User: The target is a bacterial thiol-disulfide oxidoreductase.

Target sequence: MKPLLLFDGYCLLCQASVHFILKYERDDSLQFAPLHAEISQKILSEHGLDSNYVDSLVFYNGKECLVKSDAALMAASYLKLPWSILKFLSVLPKFLRDPVYDWIAKNRYRWFGKDTSCLLPTPELENRFHQD

Starting minibinder: DDPYYSDEFLRNHPGAILNLNFYYDQGYGYYSPRQIRRILRRFFRLNRDGYFSRFIVRPARRLYRRVRRDQ

Here is the predicted structure of the unmutated complex.
């Protein structure tokens, strides 16, 4: 199964991050879905997360869901150099990385704004977005 | 008139400007430079009171300058 990145569709920071990934990705292997979509809610509930989970990015590889900094660093590993170097931050223990992630996540709407955008980037990319 | 960038839609969903910026940056060509300038002038008019997030206003101003320069 192709890797799937679940993101907060109401968060402008997350939307900008998806655009960043699409700009700098090495290949087109990543798939995307907003966390509030039915497919995302099903995946979350099947893996022990609240079906209404919105606390972080979630990276789903077909077997497990990575959350918070683990998800962000896994997504970074799909980027071209030099951005893929960020994956090496995973050598830091989670107790150091996740508080930073949580601090940004808790302020994401205040700092960057909240908006819903259901616009697909292009017809060329619509098969990579699961918005139902 | 375009439903995705009308006054009503932009007033409620100003983040749609990020999608417009992405389309132009990637060269998809869904909107002409004239259409993009019109949408951006509408966006700036709606943001007269500084209500929209700077996170989207700054890229919008940059896009406007780029579109004018590229013509």
């Amino acid at each position: 199964m192709k890797p799937l990145l679940l993101f907060d569709g109401y968060c402008l920071l997350c939307q900008a991050s998806v655009h960043f990934i699409l700009k700098y990705e090495r290949d087109d292997s990543l798939q995307f879905a907003p966390l509030h979509a039915e497919i995302s809610q099903k995946i979350l509930s099947e893996h022990g997360l609240d079906s209404n989970y919105v606390d972080s990015l979630v990276f789903y590889n077909g077997k497990e869901c990575l959350v918070k900094s683990d998800a962000a660093l896994m997504a970074a590993s799909y980027l071209k150099l030099p951005w893929s170097i960020l994956k090496f931050l995973s050598v830091l223990p989670k107790f150091l990385r996740d508080p930073v992630y949580d601090w940004i996540a808790k302020n994401r709407y205040r700092w960057f704004g909240k908006d819903t955008s259901c616009l697909l980037p292009t017809p060329e990319l619509e098969n990579r977005f699961h918005q139902d | 008139d375009d439903p995705y960038y009308s006054d009503e839609f932009l007033r409620n969903h100003p983040g749609a400007i990020l999608n417009l910026n992405f389309y132009y940056d990637q060269g998809y060509g869904y909107y002409s430079p004239r259409q993009i300038r019109r949408i951006l002038r509408r966006f700036f008019r709606l943001n007269r009171d500084g209500y929209f997030s700077r996170f989207i206003v700054r890229p919008a101003r940059r896009l406007y300058r780029r579109v004018r320069r590229d013509q």

All structures and binding outcomes here are predictions, with no measurements behind them.

How does predicted affinity change with H13N+N19Q+L63F in the binder?

Expert: It rises sharply, making this the best design so far. N13 loses histidine's hydrogen bond to target D115 but rests against it and bonds to the backbone of both T116 and S117. Position 19 trades a hydrogen bond to target H19 for one to the L120 backbone. Position 63 makes no lasting contact either way. No single replacement can take the credit.

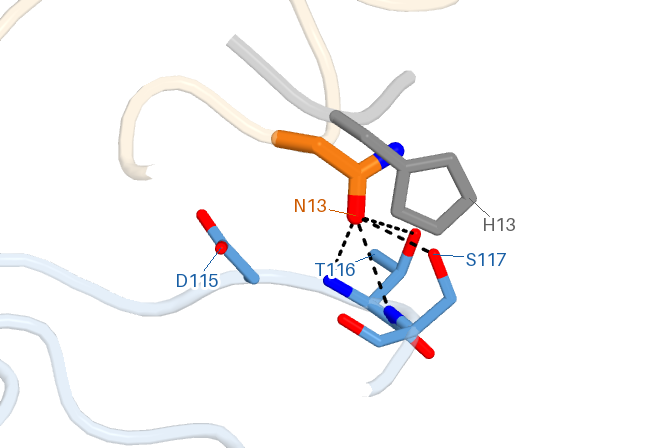
H13N beside target D115, T116 and S117, with the old side chain gray, the new one orange and the target blue. Throughout, dashed lines are the polar contacts of just the one model drawn; the text goes by what most predictions agree on, which may be fewer bonds.

User: Which way does affinity move with N13E+F22R+D25L?

Expert: Steeply downward in the prediction, with no reliable bound structure. The replacements remove N13's hydrogen-bonding amide, F22's ring against target H19, L22 and L125, and D25's salt bridge to target K23. Any of these losses could matter.

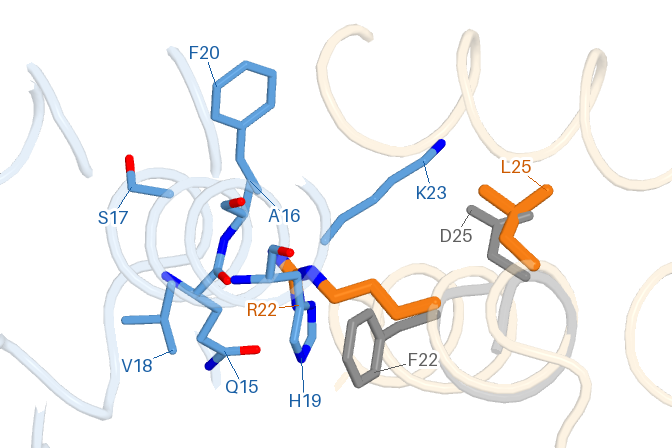
F22R+D25L overlaid on the earlier pose, near target residues including H19 and K23.

User: Does Q19L outperform the best design so far?

Expert: No, it is predicted to bind far worse, and its placement is uncertain. Leucine cannot reproduce glutamine's hydrogen bond to the target L120 backbone, which probably explains the drop.

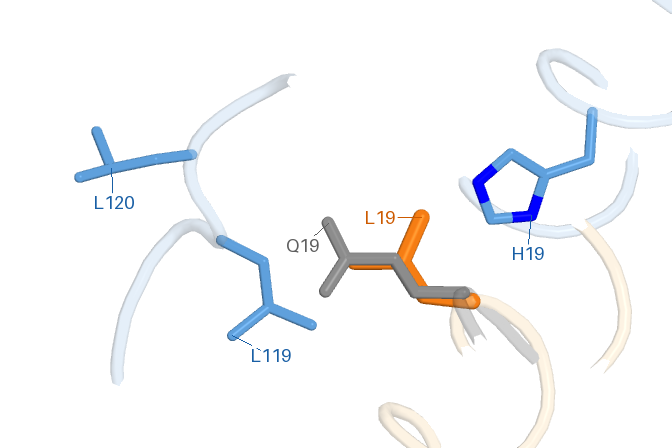
Q19L overlaid on the earlier pose, beside target H19, L119 and L120.

User: Does Y4R+N13K+F22M+Y28R make a better or a worse binder?

Expert: A much worse one, as modelled, with no convincing complex. Y4 has no stable contact to lose, but the variant gives up N13's amide and the rings lying against target H19, L22, L125 and E124. These effects cannot be separated.

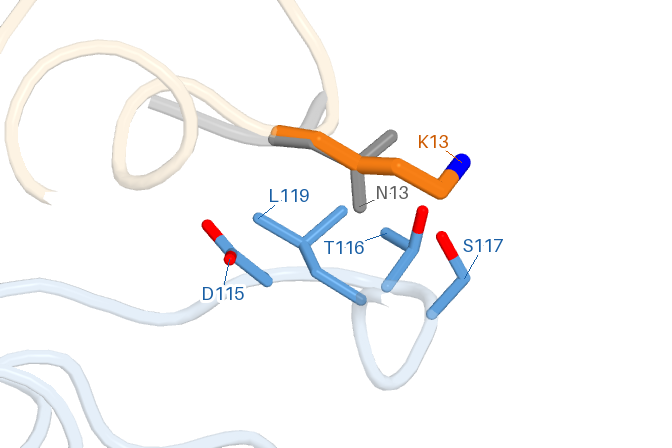
N13K overlaid on the earlier pose, beside target D115, T116, S117 and L119.

User: What would you anticipate from L18N?

Expert: A large decline in predicted binding, leaving no dependable structure. Binder L18 covers target L12 and A16, and a polar amide is probably a poor partner for that nonpolar patch.

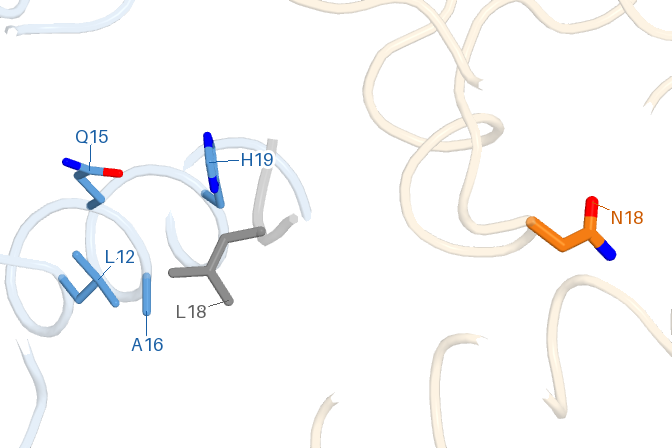
L18N overlaid on the earlier pose, beside target L12, Q15, A16 and H19.

User: Describe the change in predicted affinity with P14Y.

Expert: It falls sharply. P14, at the start of the binder's second helix, rests against target L12. Tyrosine may be too bulky there, or proline's rigidity may matter, but the modelled complex is too uncertain to say.

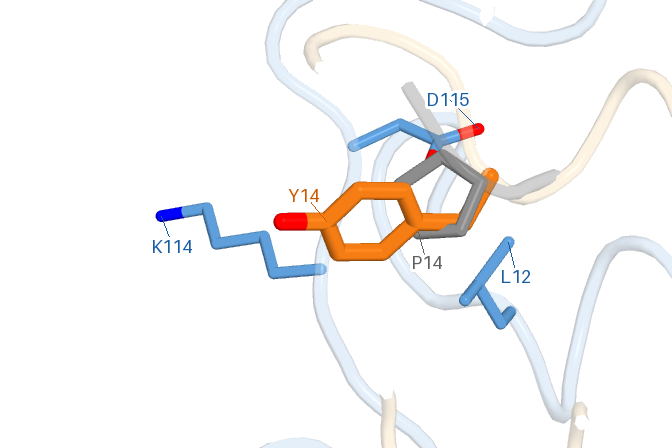
P14Y beside target L12, K114 and D115.

User: In which direction does F55Y move affinity?

Expert: Downward, by prediction. F55, in the binder's fourth helix, touches target L12, L13, A16 and F112. Tyrosine keeps all but L13, and that lost nonpolar contact may outweigh a new one between binder Y28 and target T122.

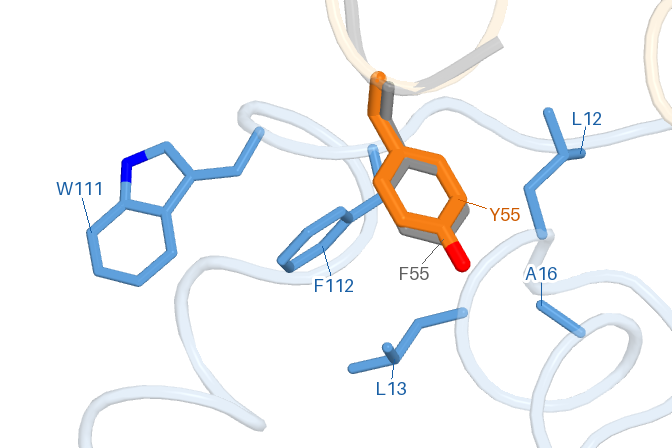
F55Y beside target L12, L13, A16, W111 and F112.

User: Does N13P beat the best design so far?

Expert: No, its predicted binding is far weaker, with no settled placement. Proline cannot donate hydrogen bonds to target T116 and S117 as asparagine can, and it may also distort the binder's loop.

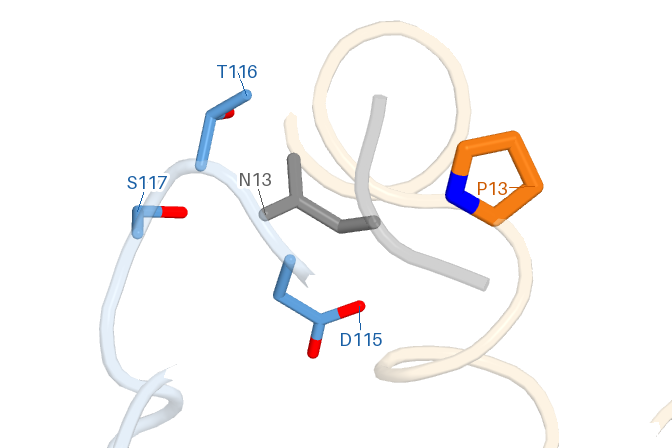
N13P overlaid on the earlier pose, beside target D115, T116 and S117.

User: Is the binder better or worse with P3H+L18I+F22Y+P59L?

Expert: Better in the prediction, so all four replacements carry forward. I18 retains target L12 and A16 and also reaches Q15 and H19, suggesting that its branching suits this helix. Y22 keeps target H19 and L22 but loses L125. Positions 3 and 59 make no lasting contact before or after. Elsewhere, binder S53 shifts its hydrogen bond from the backbone of target W111 to that of F112, and binder F55 leaves target L13. Which replacement drives the gain is unresolved.

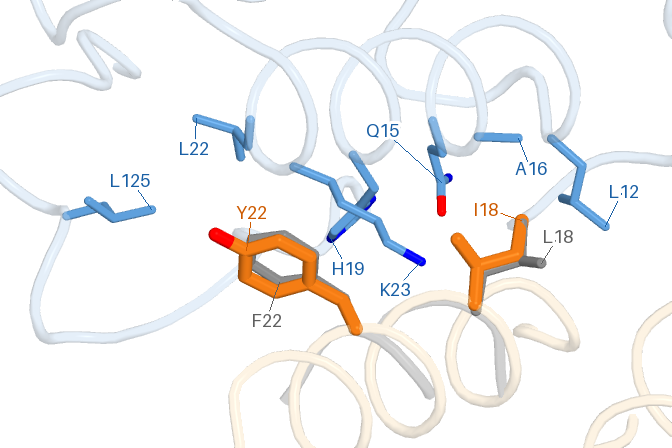
L18I+F22Y beside target residues including L12, Q15, A16, H19 and L22.

User: What outcome would you expect from N12Q+G15Y+Y28T?

Expert: A steep predicted decline, with no trustworthy complex. In the best design so far, the backbones of N12 and G15 bond to target T116 and D115 respectively, and Y28 touches target T122. A ring replacing glycine could obstruct that close approach, though the other replacements may contribute.

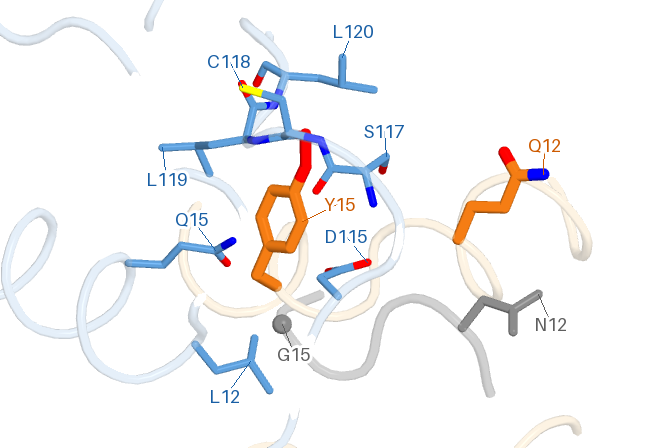
N12Q+G15Y beside target residues including L12, Q15, D115 and L119.

User: What happens to predicted affinity with N13H?

Expert: It falls. Histidine hydrogen-bonds to target D115, T116 and S117, but asparagine's bonds to the target backbone disappear, as does binder N12's packing against T116. Holding this loop by its backbone seems to be what counts.

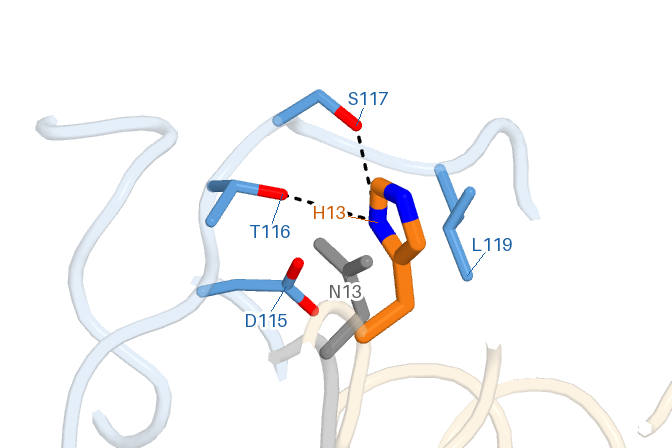
N13H beside target D115, T116, S117 and L119.

User: Which way does F55Y move affinity in the current design?

Expert: Hardly anywhere in the prediction, so F55 stays. Tyrosine keeps target F112 but loses L12 and A16, while binder I18 loses target Q15. The contacts do not explain why this costs so little.

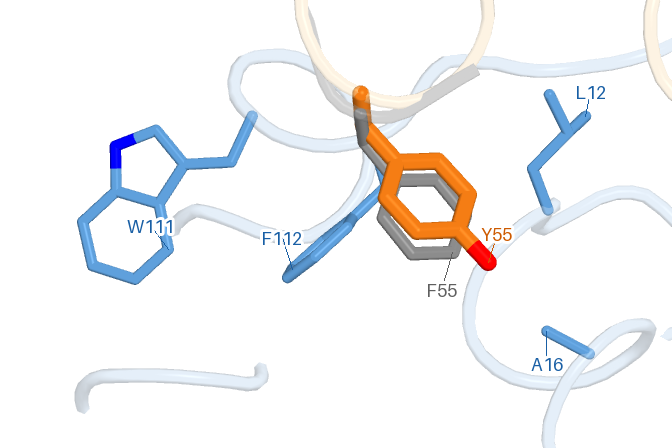
F55Y beside target L12, A16, W111 and F112.

User: Does Y22M+Y23V+S53K outperform the best design so far?

Expert: No, it is predicted to fall far short and cannot be placed reliably. It removes Y22's ring from target H19 and L22, Y23's ring from target T122, and the serine bonded to the target F112 backbone. The individual costs are unknown.

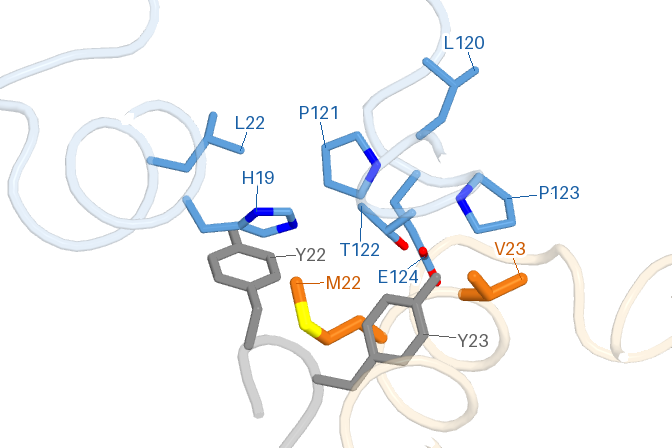
Y22M+Y23V overlaid on the earlier pose, near target residues including H19, L22 and T122.

User: Does Q19M give a better or a worse binder?

Expert: A far worse one by prediction, with no clear binding arrangement. Methionine has similar length and flexibility but no amide to bond to the target L120 backbone. Together with Q19L, this suggests that filling the space is not enough.

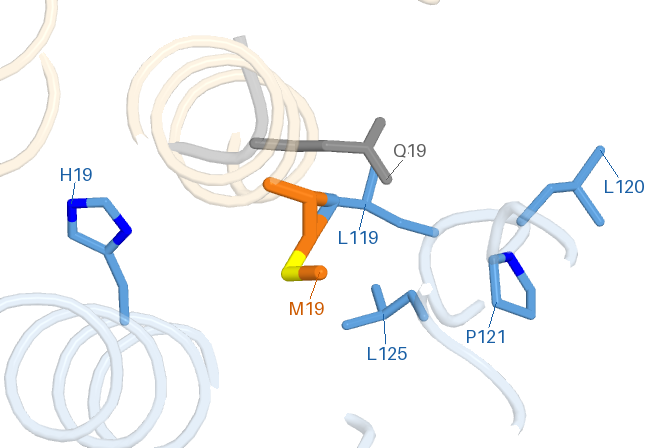
Q19M beside target H19, L119, L120, P121 and L125.

User: What would you anticipate from V67A?

Expert: An improvement in predicted binding, and it carries forward. Neither side chain at this fourth-helix position has a stable target contact, so the effect is presumably indirect. Binder Q19 gains contact with target L119, Y22 reaches target K23, and Y23 bonds to the backbone of target T122, while Y28 loses its contact with T122.

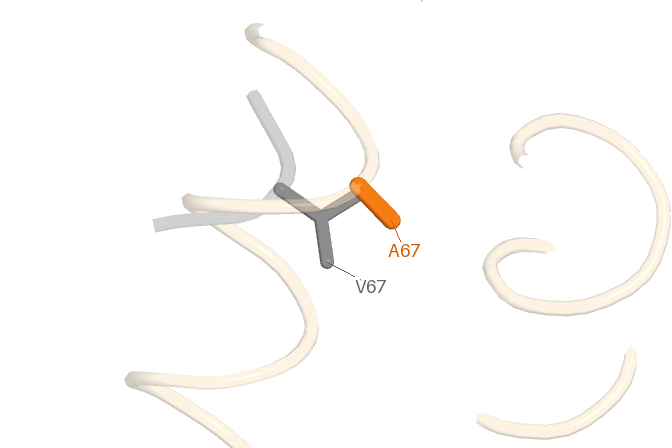
V67A, with no target residue near enough to draw.

User: How does predicted affinity respond to F55Y with A67 in place?

Expert: It holds about steady, and F55 is retained. Tyrosine keeps target A16 and F112 but loses L12. Perhaps it carries a cost only when phenylalanine also reaches target L13, which it does not here.

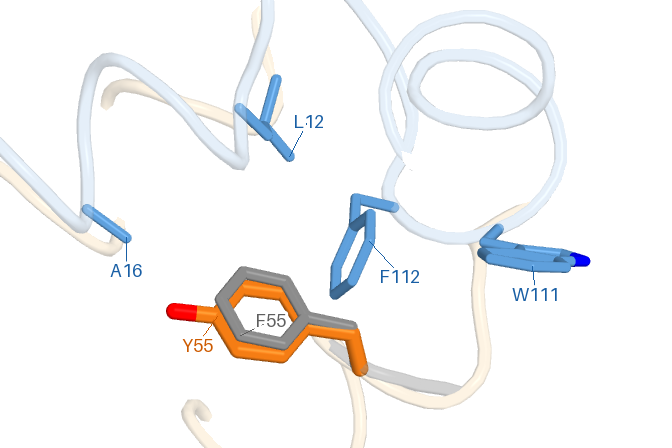
F55Y beside target L12, A16, W111 and F112.

User: Which direction does affinity take with N13G?

Expert: Downward, as computed. Glycine only grazes target D115 and loses the hydrogen bonds to T116 and S117. A new bond from binder Y23 to target T122 apparently cannot compensate.

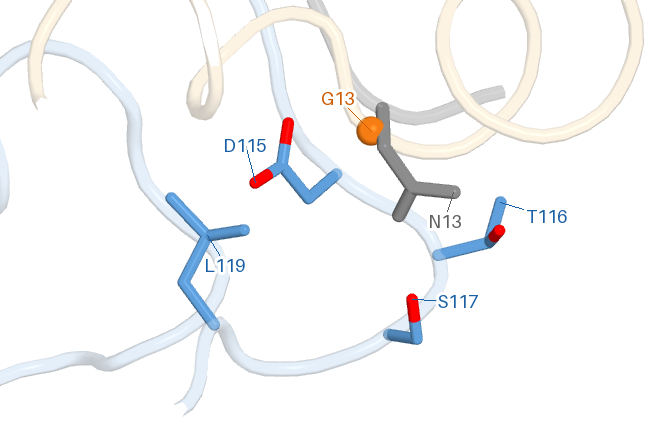
N13G beside target D115, T116, S117 and L119.

User: Which design is best overall, and what does this target want?

Expert: The V67A variant, which is predicted to bind far better than the start and carries P3H+H13N+L18I+N19Q+F22Y+P59L+L63F+V67A.

Its sequence: DDHYYSDEFLRNNPGAIIQLNYYYDQGYGYYSPRQIRRILRRFFRLNRDGYFSRFIVRLARRFYRRARRDQ

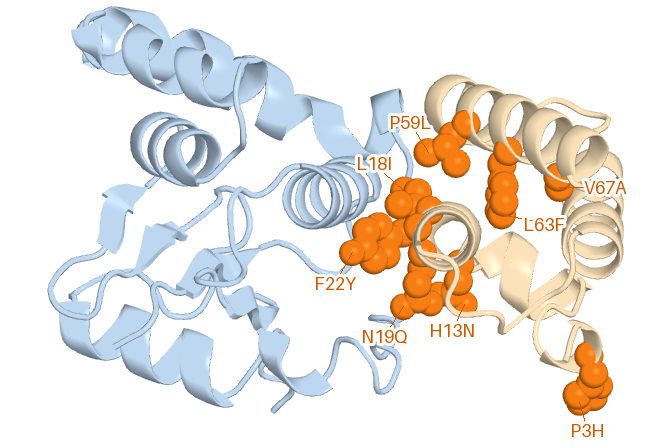
The final complex, with the target pale blue, the binder pale orange and side chains that differ from the start as orange spheres.

Along the target's loop, the predictions favor amides that hydrogen-bond to its backbone: binder N13 for T116 and S117, and binder Q19 for L120. Against target L12 and its neighbours, they favor the binder's nonpolar P14, isoleucine or leucine at 18, and phenylalanine at 55, where tyrosine is at best comparable.

The favored design also has aromatic rings at 22, 23 and 28, small residues at 15 and 53, and D25 paired with target K23, though these positions change only in combination, so the evidence is weaker. In the binder, the predictions argue against histidine, glycine or proline at 13, tyrosine at 14, polar asparagine at 18 and nonpolar side chains at 19.